# Fitting a minibinder to a DNA polymerase beta domain protein

How can a small helical protein cover a surface where greasy side chains and charges sit side by side? That was the problem on this DNA polymerase beta domain-containing protein from Candidatus Berkelbacteria, whose site mixed tryptophan, methionine and leucine with arginines and acids.

Target sequence: MVAESRGDLSMATKTILNPQIREEIKTYRDLLHQQGIKTEMIYVFGSQAIGKAKKWSDIDVGVISPNFSDDRQKERVKLMRLSQRINLAIEPHPFCPADFNNPYYPLAREVKKYGIKID

Starting binder, 79 residues: SEEEMRKFAEEGLDIVAKLLEGGASEEEKKEFRRAFLDAVDENFSDEEDREFLIRIGKRLFAILGFDFREGAEEEEENQ

Predicted starting complex, target first:
Amino acid sequence: MVAESRGDLSMATKTILNPQIREEIKTYRDLLHQQGIKTEMIYVFGSQAIGKAKKWSDIDVGVISPNFSDDRQKERVKLMRLSQRINLAIEPHPFCPADFNNPYYPLAREVKKYGIKID
Amino acid sequence: SEEEMRKFAEEGLDIVAKLLEGGASEEEKKEFRRAFLDAVDENFSDEEDREFLIRIGKRLFAILGFDFREGAEEEEENQ
Repeated sequence: MVAESRGDLSMATKTILNPQIREEIKTYRDLLHQQGIKTEMIYVFGSQAIGKAKKWSDIDVGVISPNFSDDRQKERVKLMRLSQRINLAIEPHPFCPADFNNPYYPLAREVKKYGIKID
Repeated sequence: SEEEMRKFAEEGLDIVAKLLEGGASEEEKKEFRRAFLDAVDENFSDEEDREFLIRIGKRLFAILGFDFREGAEEEEENQ
């Protein structure tokens, strides 16, 4: 059993996603694939997605794809247009693989350190 | 109300897409930011809805490269 004294019981949400959110992100991944965006990895991250009872809690989603290039503005528009069809609270964050490993990109470091990989 | 918020967010994203296609100036981007925030204030009265739409606005402003590239959070703290 996993129930140990991690001491903090710090929200019990440290690595567990709401099942409905997980299902929505899987739907989002499938939609991205249908639109020609290969997703090598998808993560849910950010503290705003945990412990919220509010209707509009943020869900930060990292999308790692070799299809992303220097034109990230247009890719972010495309990602948001698709995520808004599923859940407005989803905030997509595109990464190409090179940027995902870039030590000067604080967001990529956060995703790798604290993110929950989907699938 | 959720439908109204979704529609509002979609309209904002459409405007951002057009600004990117047209190579909008920094002044045009600032005008969009002001117009967006004014519209939130004018069309939505529920505090949770307004806070959420402001967060959506921050995402849109970041896409334009205005708020998230440098000092974006500082401008948000102006209020």

Nothing was measured in a lab: the structures were predicted, and each effect was judged from the computed interface. Every round applied three swaps to the running best, initially the starting binder. Swapped residues are always the binder's, and the partners they touch are the target's.

## Helices 1 and 3 across the site

Round 1 tried F52S/R55E/L64K, all in helix 3. F52 had packed against W56, L88 and A89, R55 had hydrogen bonded to the W56 backbone and paired with D58, and L64 had grazed Q73. The calculation strongly disfavored the variant and could not place it reliably. Losing a large hydrophobe while setting an acid beside D58 was a plausible cause.

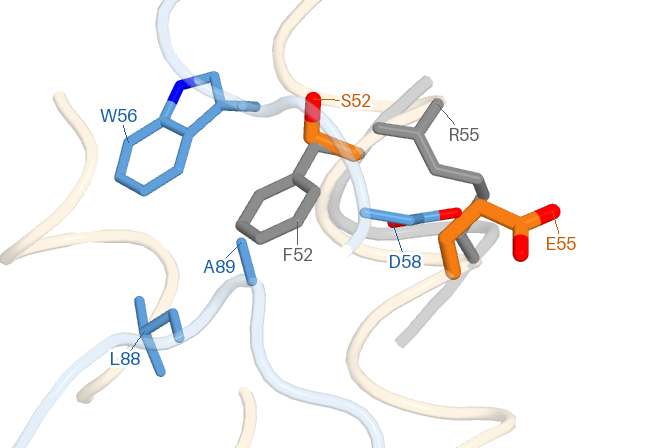
F52S/R55E overlaid on the earlier pose near W56, D58, L88 and A89, with old side chains gray, new ones orange and target residues blue. Each close-up shows one of several predicted models, with close polar atoms joined by dashes; the text goes by what most predictions agree on, which may be fewer bonds.

Round 2 made L13K/R59M/F68Y. L13 in helix 1 had lain against V77, M80 and R81. R59 had paired with D58 and E91, touched M80 and hydrogen bonded to the backbone from L88 to I90, while F68 in helix 4 had no lasting partner. This too was strongly disfavored, with no trustworthy pose. One suspect was lysine on a greasy patch beside a target arginine.

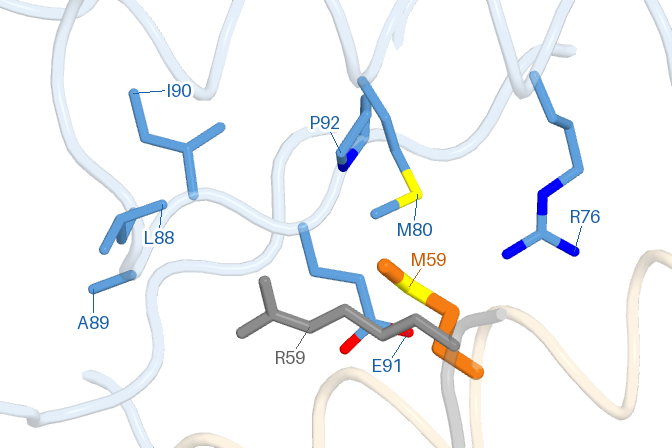
R59M overlaid on the earlier pose near M80, A89, I90 and E91.

In round 3, E2K/A9W/L60M replaced E2, which had touched W56, A9, which had brushed Q84 and L88, and L60, which had packed on M80. The calculation came down heavily against it. W9 reached Q84 and L88, but K2 and M60 held no steady contacts and binder L13 lost V77. The bulky indole may have wedged helix 1 away.

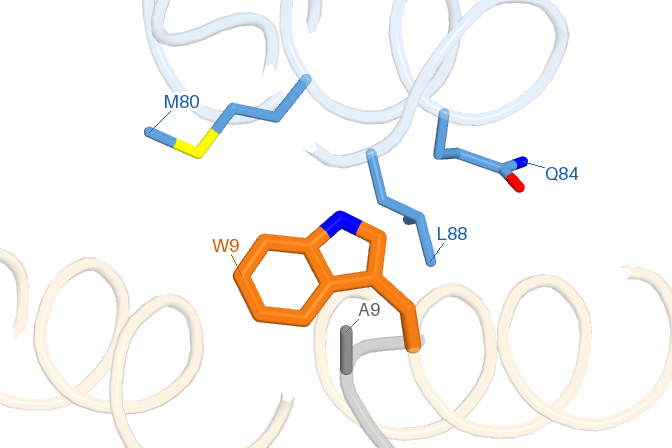
A9W beside M80, Q84 and L88.

## The W56 loop and the I90–E91 strand

Round 4 brought E2M/F52M/A62S. E2 and F52 had both rested on W56, F52 also on L88 and A89, and A62 had hardly reached R76. Strongly favored by the calculation, this became the running best. M52 kept all three partners, M2 moved to L88, and S62 hydrogen bonded to R76. Elsewhere, binder E48 paired with K55 and binder I56 met L88, though contacts from binder M5, L60 and I63 were lost. Flexible methionine perhaps let helix 3 settle differently, but no swap was tested alone.

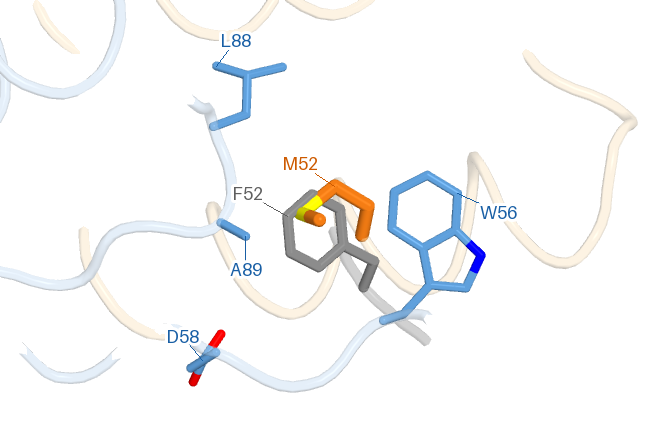
F52M among W56, D58, L88 and A89.

Round 5 applied E48D/R55L/R59M. E48 and R55 had formed salt bridges with K55 and D58, and R59 still held its network around D58 and E91. The calculation favored the result, which was carried forward as the running best. D48 kept the K55 bridge and touched W56, L55 packed on S57, D58 and A89, and M59 covered M80, A89, I90 and E91. Binder L60 regained M80, and I63 its backbone hydrogen bond to Q73. Nonpolar packing apparently could replace the arginine bridges, perhaps because burying charges costs them their water. That also made R59M a less likely culprit in round 2.

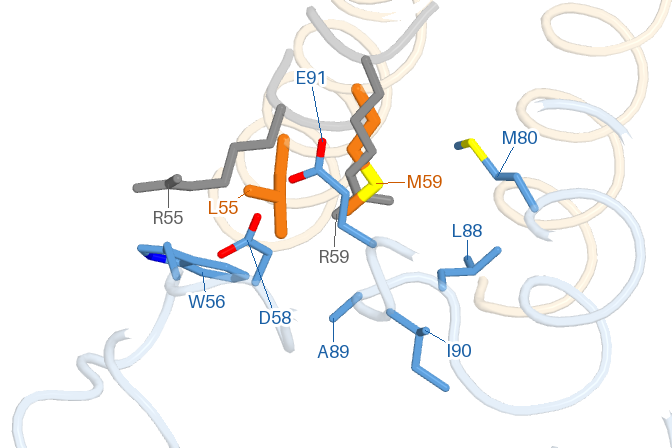
R55L/R59M near D58, M80, A89, I90 and E91.

## The M80 patch and its borders

Round 6 tested E10D/L20V/M59K. In helix 1, E10 had skimmed Q84 and L20 had packed on Q73, while M59 had spanned M80 and A89 through E91. The set was strongly disfavored. V20 kept Q73, D10 paired with R81 and K59 with D58, but K59 lost A89 and I90, and binder L55 slid from D58 and A89 to W56. The new bridges seemingly did not repay the lost packing.

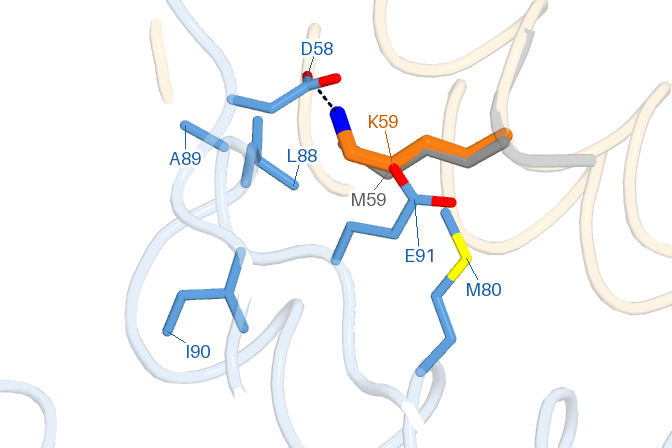
M59K near D58, M80 and E91.

Round 7 combined E10D/L20V/E51Q, again altering the contacts with Q84 and Q73, plus E51, which had leaned on W56. The calculation showed no preference. D10 bridged to R81, V20 and Q51 kept their partners, and binder M52 lost L88. This pointed toward M59K as the trouble in round 6, at least in that combination.

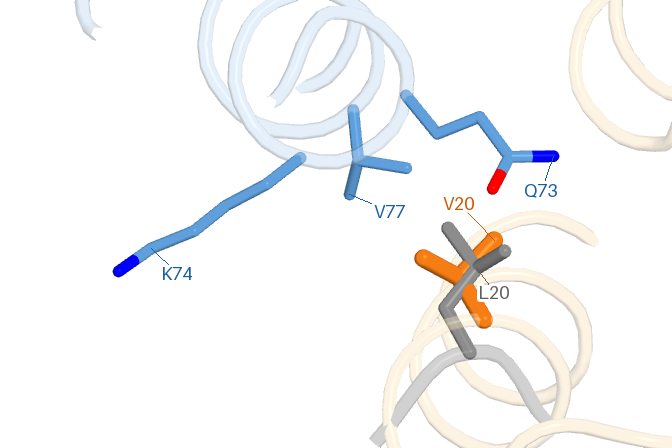
L20V beside Q73, K74 and V77.

Round 8 used E51Q/I56V/M59K, where E51 had touched W56, I56 had touched L88, and M59 had covered M80 and the strand. It was neither favored nor disfavored. Q51 and V56 held their contacts. This time K59 kept all of methionine's partners, adding a D58 bridge and a hydrogen bond to the L88 backbone. Lysine thus seemed tolerable when the packing survived, possibly helped by the smaller valine nearby.

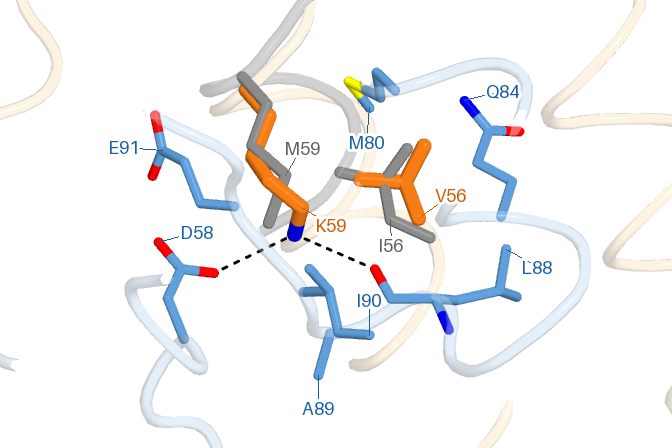
I56V/M59K near D58, M80, L88 and A89.

Round 9 was M5A/L13A/M59K. M5 had only brushed L88, L13 had covered V77, M80 and R81, and M59 had lain across M80 and the strand. The calculation strongly disfavored it. A5 still brushed L88, but A13 retained only R81, even as binder V16 and A17 met V77. K59 and L55 shifted as in round 6, so both helices had probably lost useful packing.

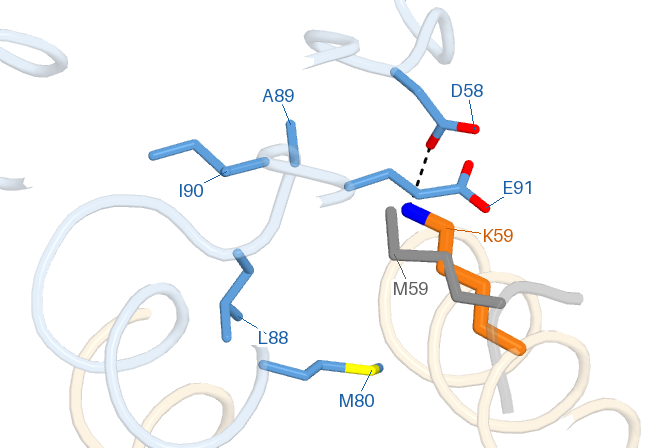
M59K with D58, M80, A89 and I90.

## The Q73 end of the target helix

In round 10, E10Q/D48F/I63W changed E10 near Q84, D48 on K55 and W56, and I63, which had nestled against Q73, R76 and V77. The variant was heavily disfavored and had no dependable pose. Tryptophan may have been too large there, and phenylalanine could not pair with K55.

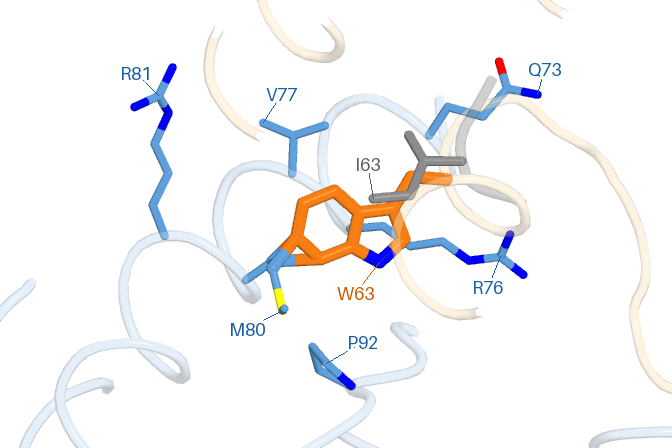
I63W overlaid on the earlier pose near Q73, R76 and V77.

Round 11 introduced E10G/L20S/E51N at positions that had faced Q84, Q73 and W56, respectively. The calculation disfavored it. All three kept the same partners, so the contacts offered no explanation. Glycine, serine and asparagine all support helices less well, which might have mattered.

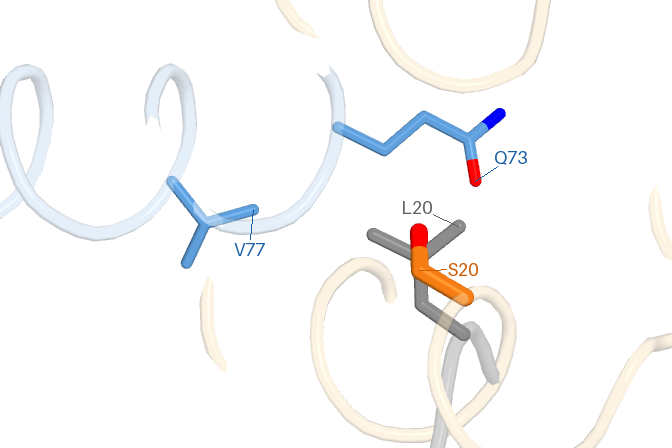
L20S beside Q73 and V77.

Round 12 tried L20V/M59K/E70K. L20 had touched Q73, M59 had touched M80 and the strand, and E70 in helix 4 had no steady partner. This set was disfavored. V20 kept Q73 and K70 stayed unengaged. K59 bridged to D58 but again lost A89 and I90, while binder L55 shifted and I63 replaced L60 on M80. Disturbed central packing was again the likely cost.

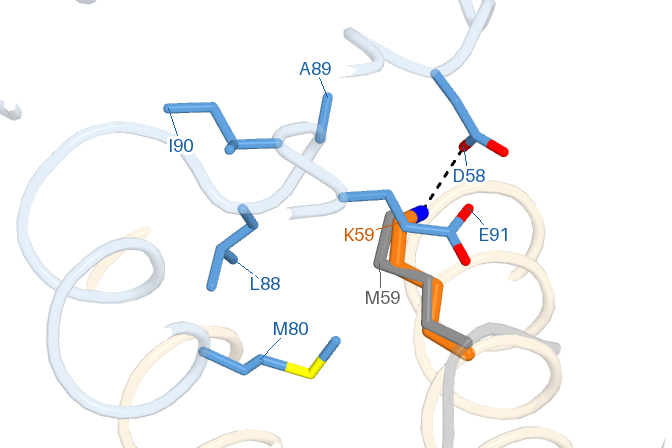
M59K near D58, M80, I90 and E91.

## Helix 1 along Q73 to Q84

Round 13 made A9P/E10K/L13F. A9 had grazed Q84 and L88, E10 had grazed Q84, and L13 had sat on V77, M80 and R81. The calculation was strongly against it and gave no reliable placement. Proline could have broken the helix, lysine could have repelled R81, or phenylalanine could have crowded the patch.

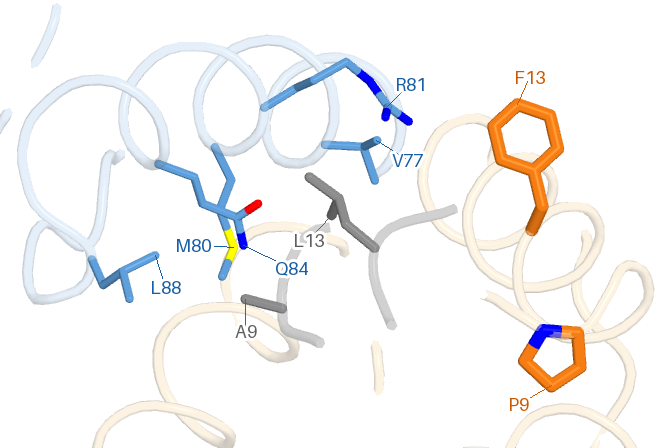
A9P/L13F overlaid on the earlier pose near V77, M80, R81 and Q84.

Round 14 brought E10N/A17L/L20Y. E10 had lightly touched Q84, A17 had lightly touched V77 and R81, and L20 had packed on Q73. The calculation was indifferent. N10 hydrogen bonded to R81 and Q84, L17 skimmed K74 and V77, and Y20 bonded to D71 while packing on Q73 and K74. Binder E21 also paired with K74. These added contacts were perhaps too exposed to water to count for much.

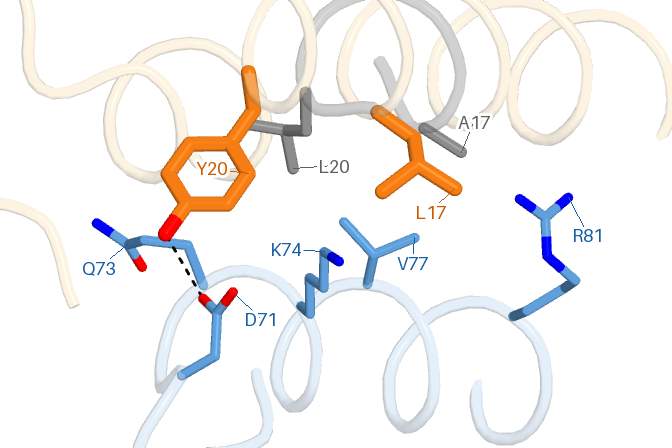
A17L/L20Y near D71, Q73, K74 and V77.

Round 15 trimmed three side chains with A9G/L20V/E51A. A9 had brushed Q84 and L88, L20 had met Q73, and E51 had met W56. The outcome was essentially unchanged. G9 still skimmed Q84, and V20 and A51 kept their partners, though binder M52 lost A89. None of the three original side chains appeared essential.

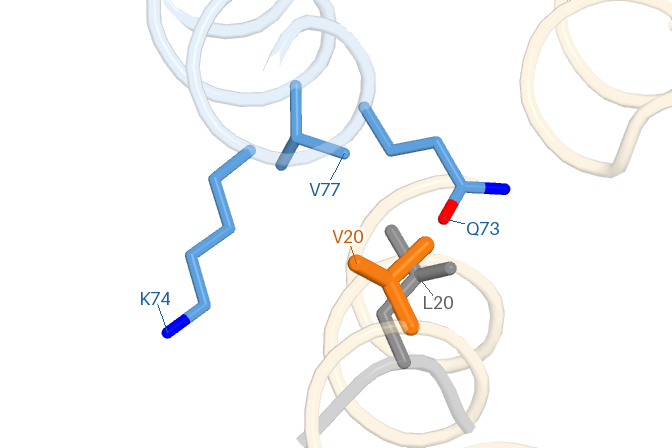
L20V with Q73, K74 and V77.

## Around W56 and L88

Round 16 installed aromatics with M52W/L55Y/I56F. M52 had packed on W56, L88 and A89, L55 on S57, D58 and A89, and I56 on L88. The calculation strongly disfavored the trio. F56 reached M80, Q84 and L88, but Y55 touched only W56, and both W52 and binder R6 lost L88. Three large rings together probably overfilled the space.

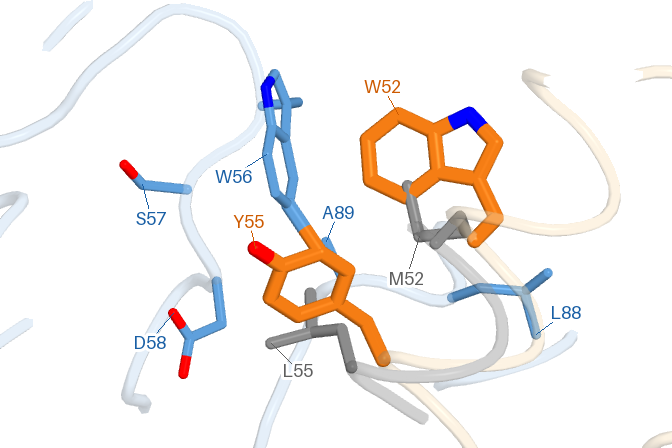
M52W/L55Y near W56, D58, L88 and A89.

Round 17 tested E10L/A17R/E51D. E10 had barely reached Q84, A17 had barely reached V77 and R81, and E51 had rested on W56. It was strongly disfavored, and its pose was uncertain. Positions 10 and 51 had tolerated other swaps, so arginine near the target's R81 was a reasonable, unproven suspect.

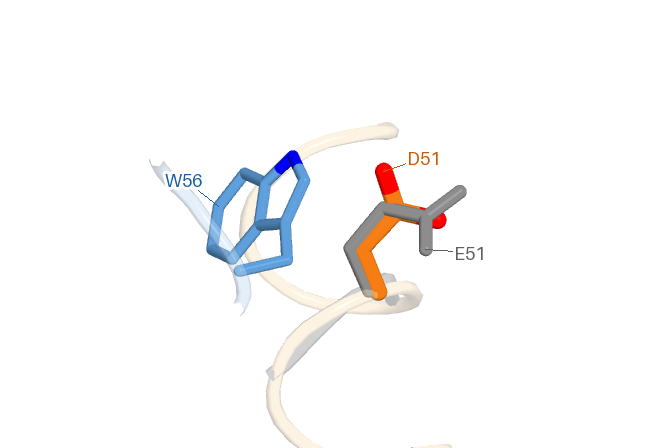
E51D overlaid on the earlier pose beside W56.

Round 18 applied L13A/D48S/E51P. L13 had covered V77, M80 and R81, D48 had held K55 and W56, and E51 had touched W56. The calculation heavily disfavored it, finding no credible pose. A shrunken hydrophobe, a removed charge and a proline in helix 3 could each have contributed.

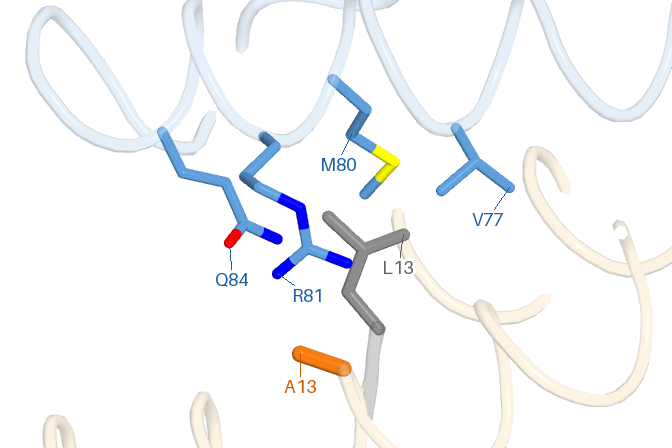
L13A overlaid on the earlier pose near V77, M80 and R81.

## What this surface wants

The overall best came from round 5 and carried E2M/E48D/F52M/R55L/R59M/A62S. It had a confidently predicted interface and was strongly favored over the start.

Final binder: SMEEMRKFAEEGLDIVAKLLEGGASEEEKKEFRRAFLDAVDENFSDEDDREMLILIGKMLFSILGFDFREGAEEEEENQ

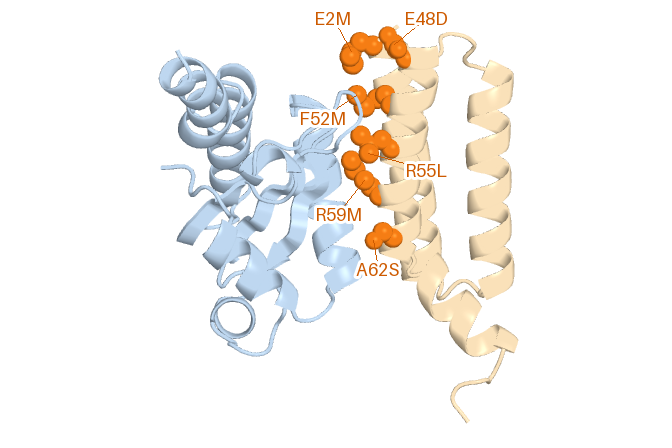
The final complex, with the target pale blue, the binder pale orange and side chains that differ from the start as orange spheres.

The predictions favored a center of medium-sized nonpolar side chains. Binder M52, L55 and I56 covered the W56 and L88 loops, M59 and L60 met M80, and L13 and I63 lay along the target helix around V77. Every variant that replaced L13 was strongly disfavored, though always with other swaps present. Polar binder residues suited the border: D48 against K55, D14 against R81 and S62 against R76. Positions 10, 20 and 51 accepted several alternatives, but extra contacts at 10 and 20 brought no computed gain.

The predictions argued against crowding the center with large aromatics, putting proline in either contacting helix, and placing positive charge near the target's R81. Lysine at binder position 59 was tolerated only when the packing on A89 and I90 survived.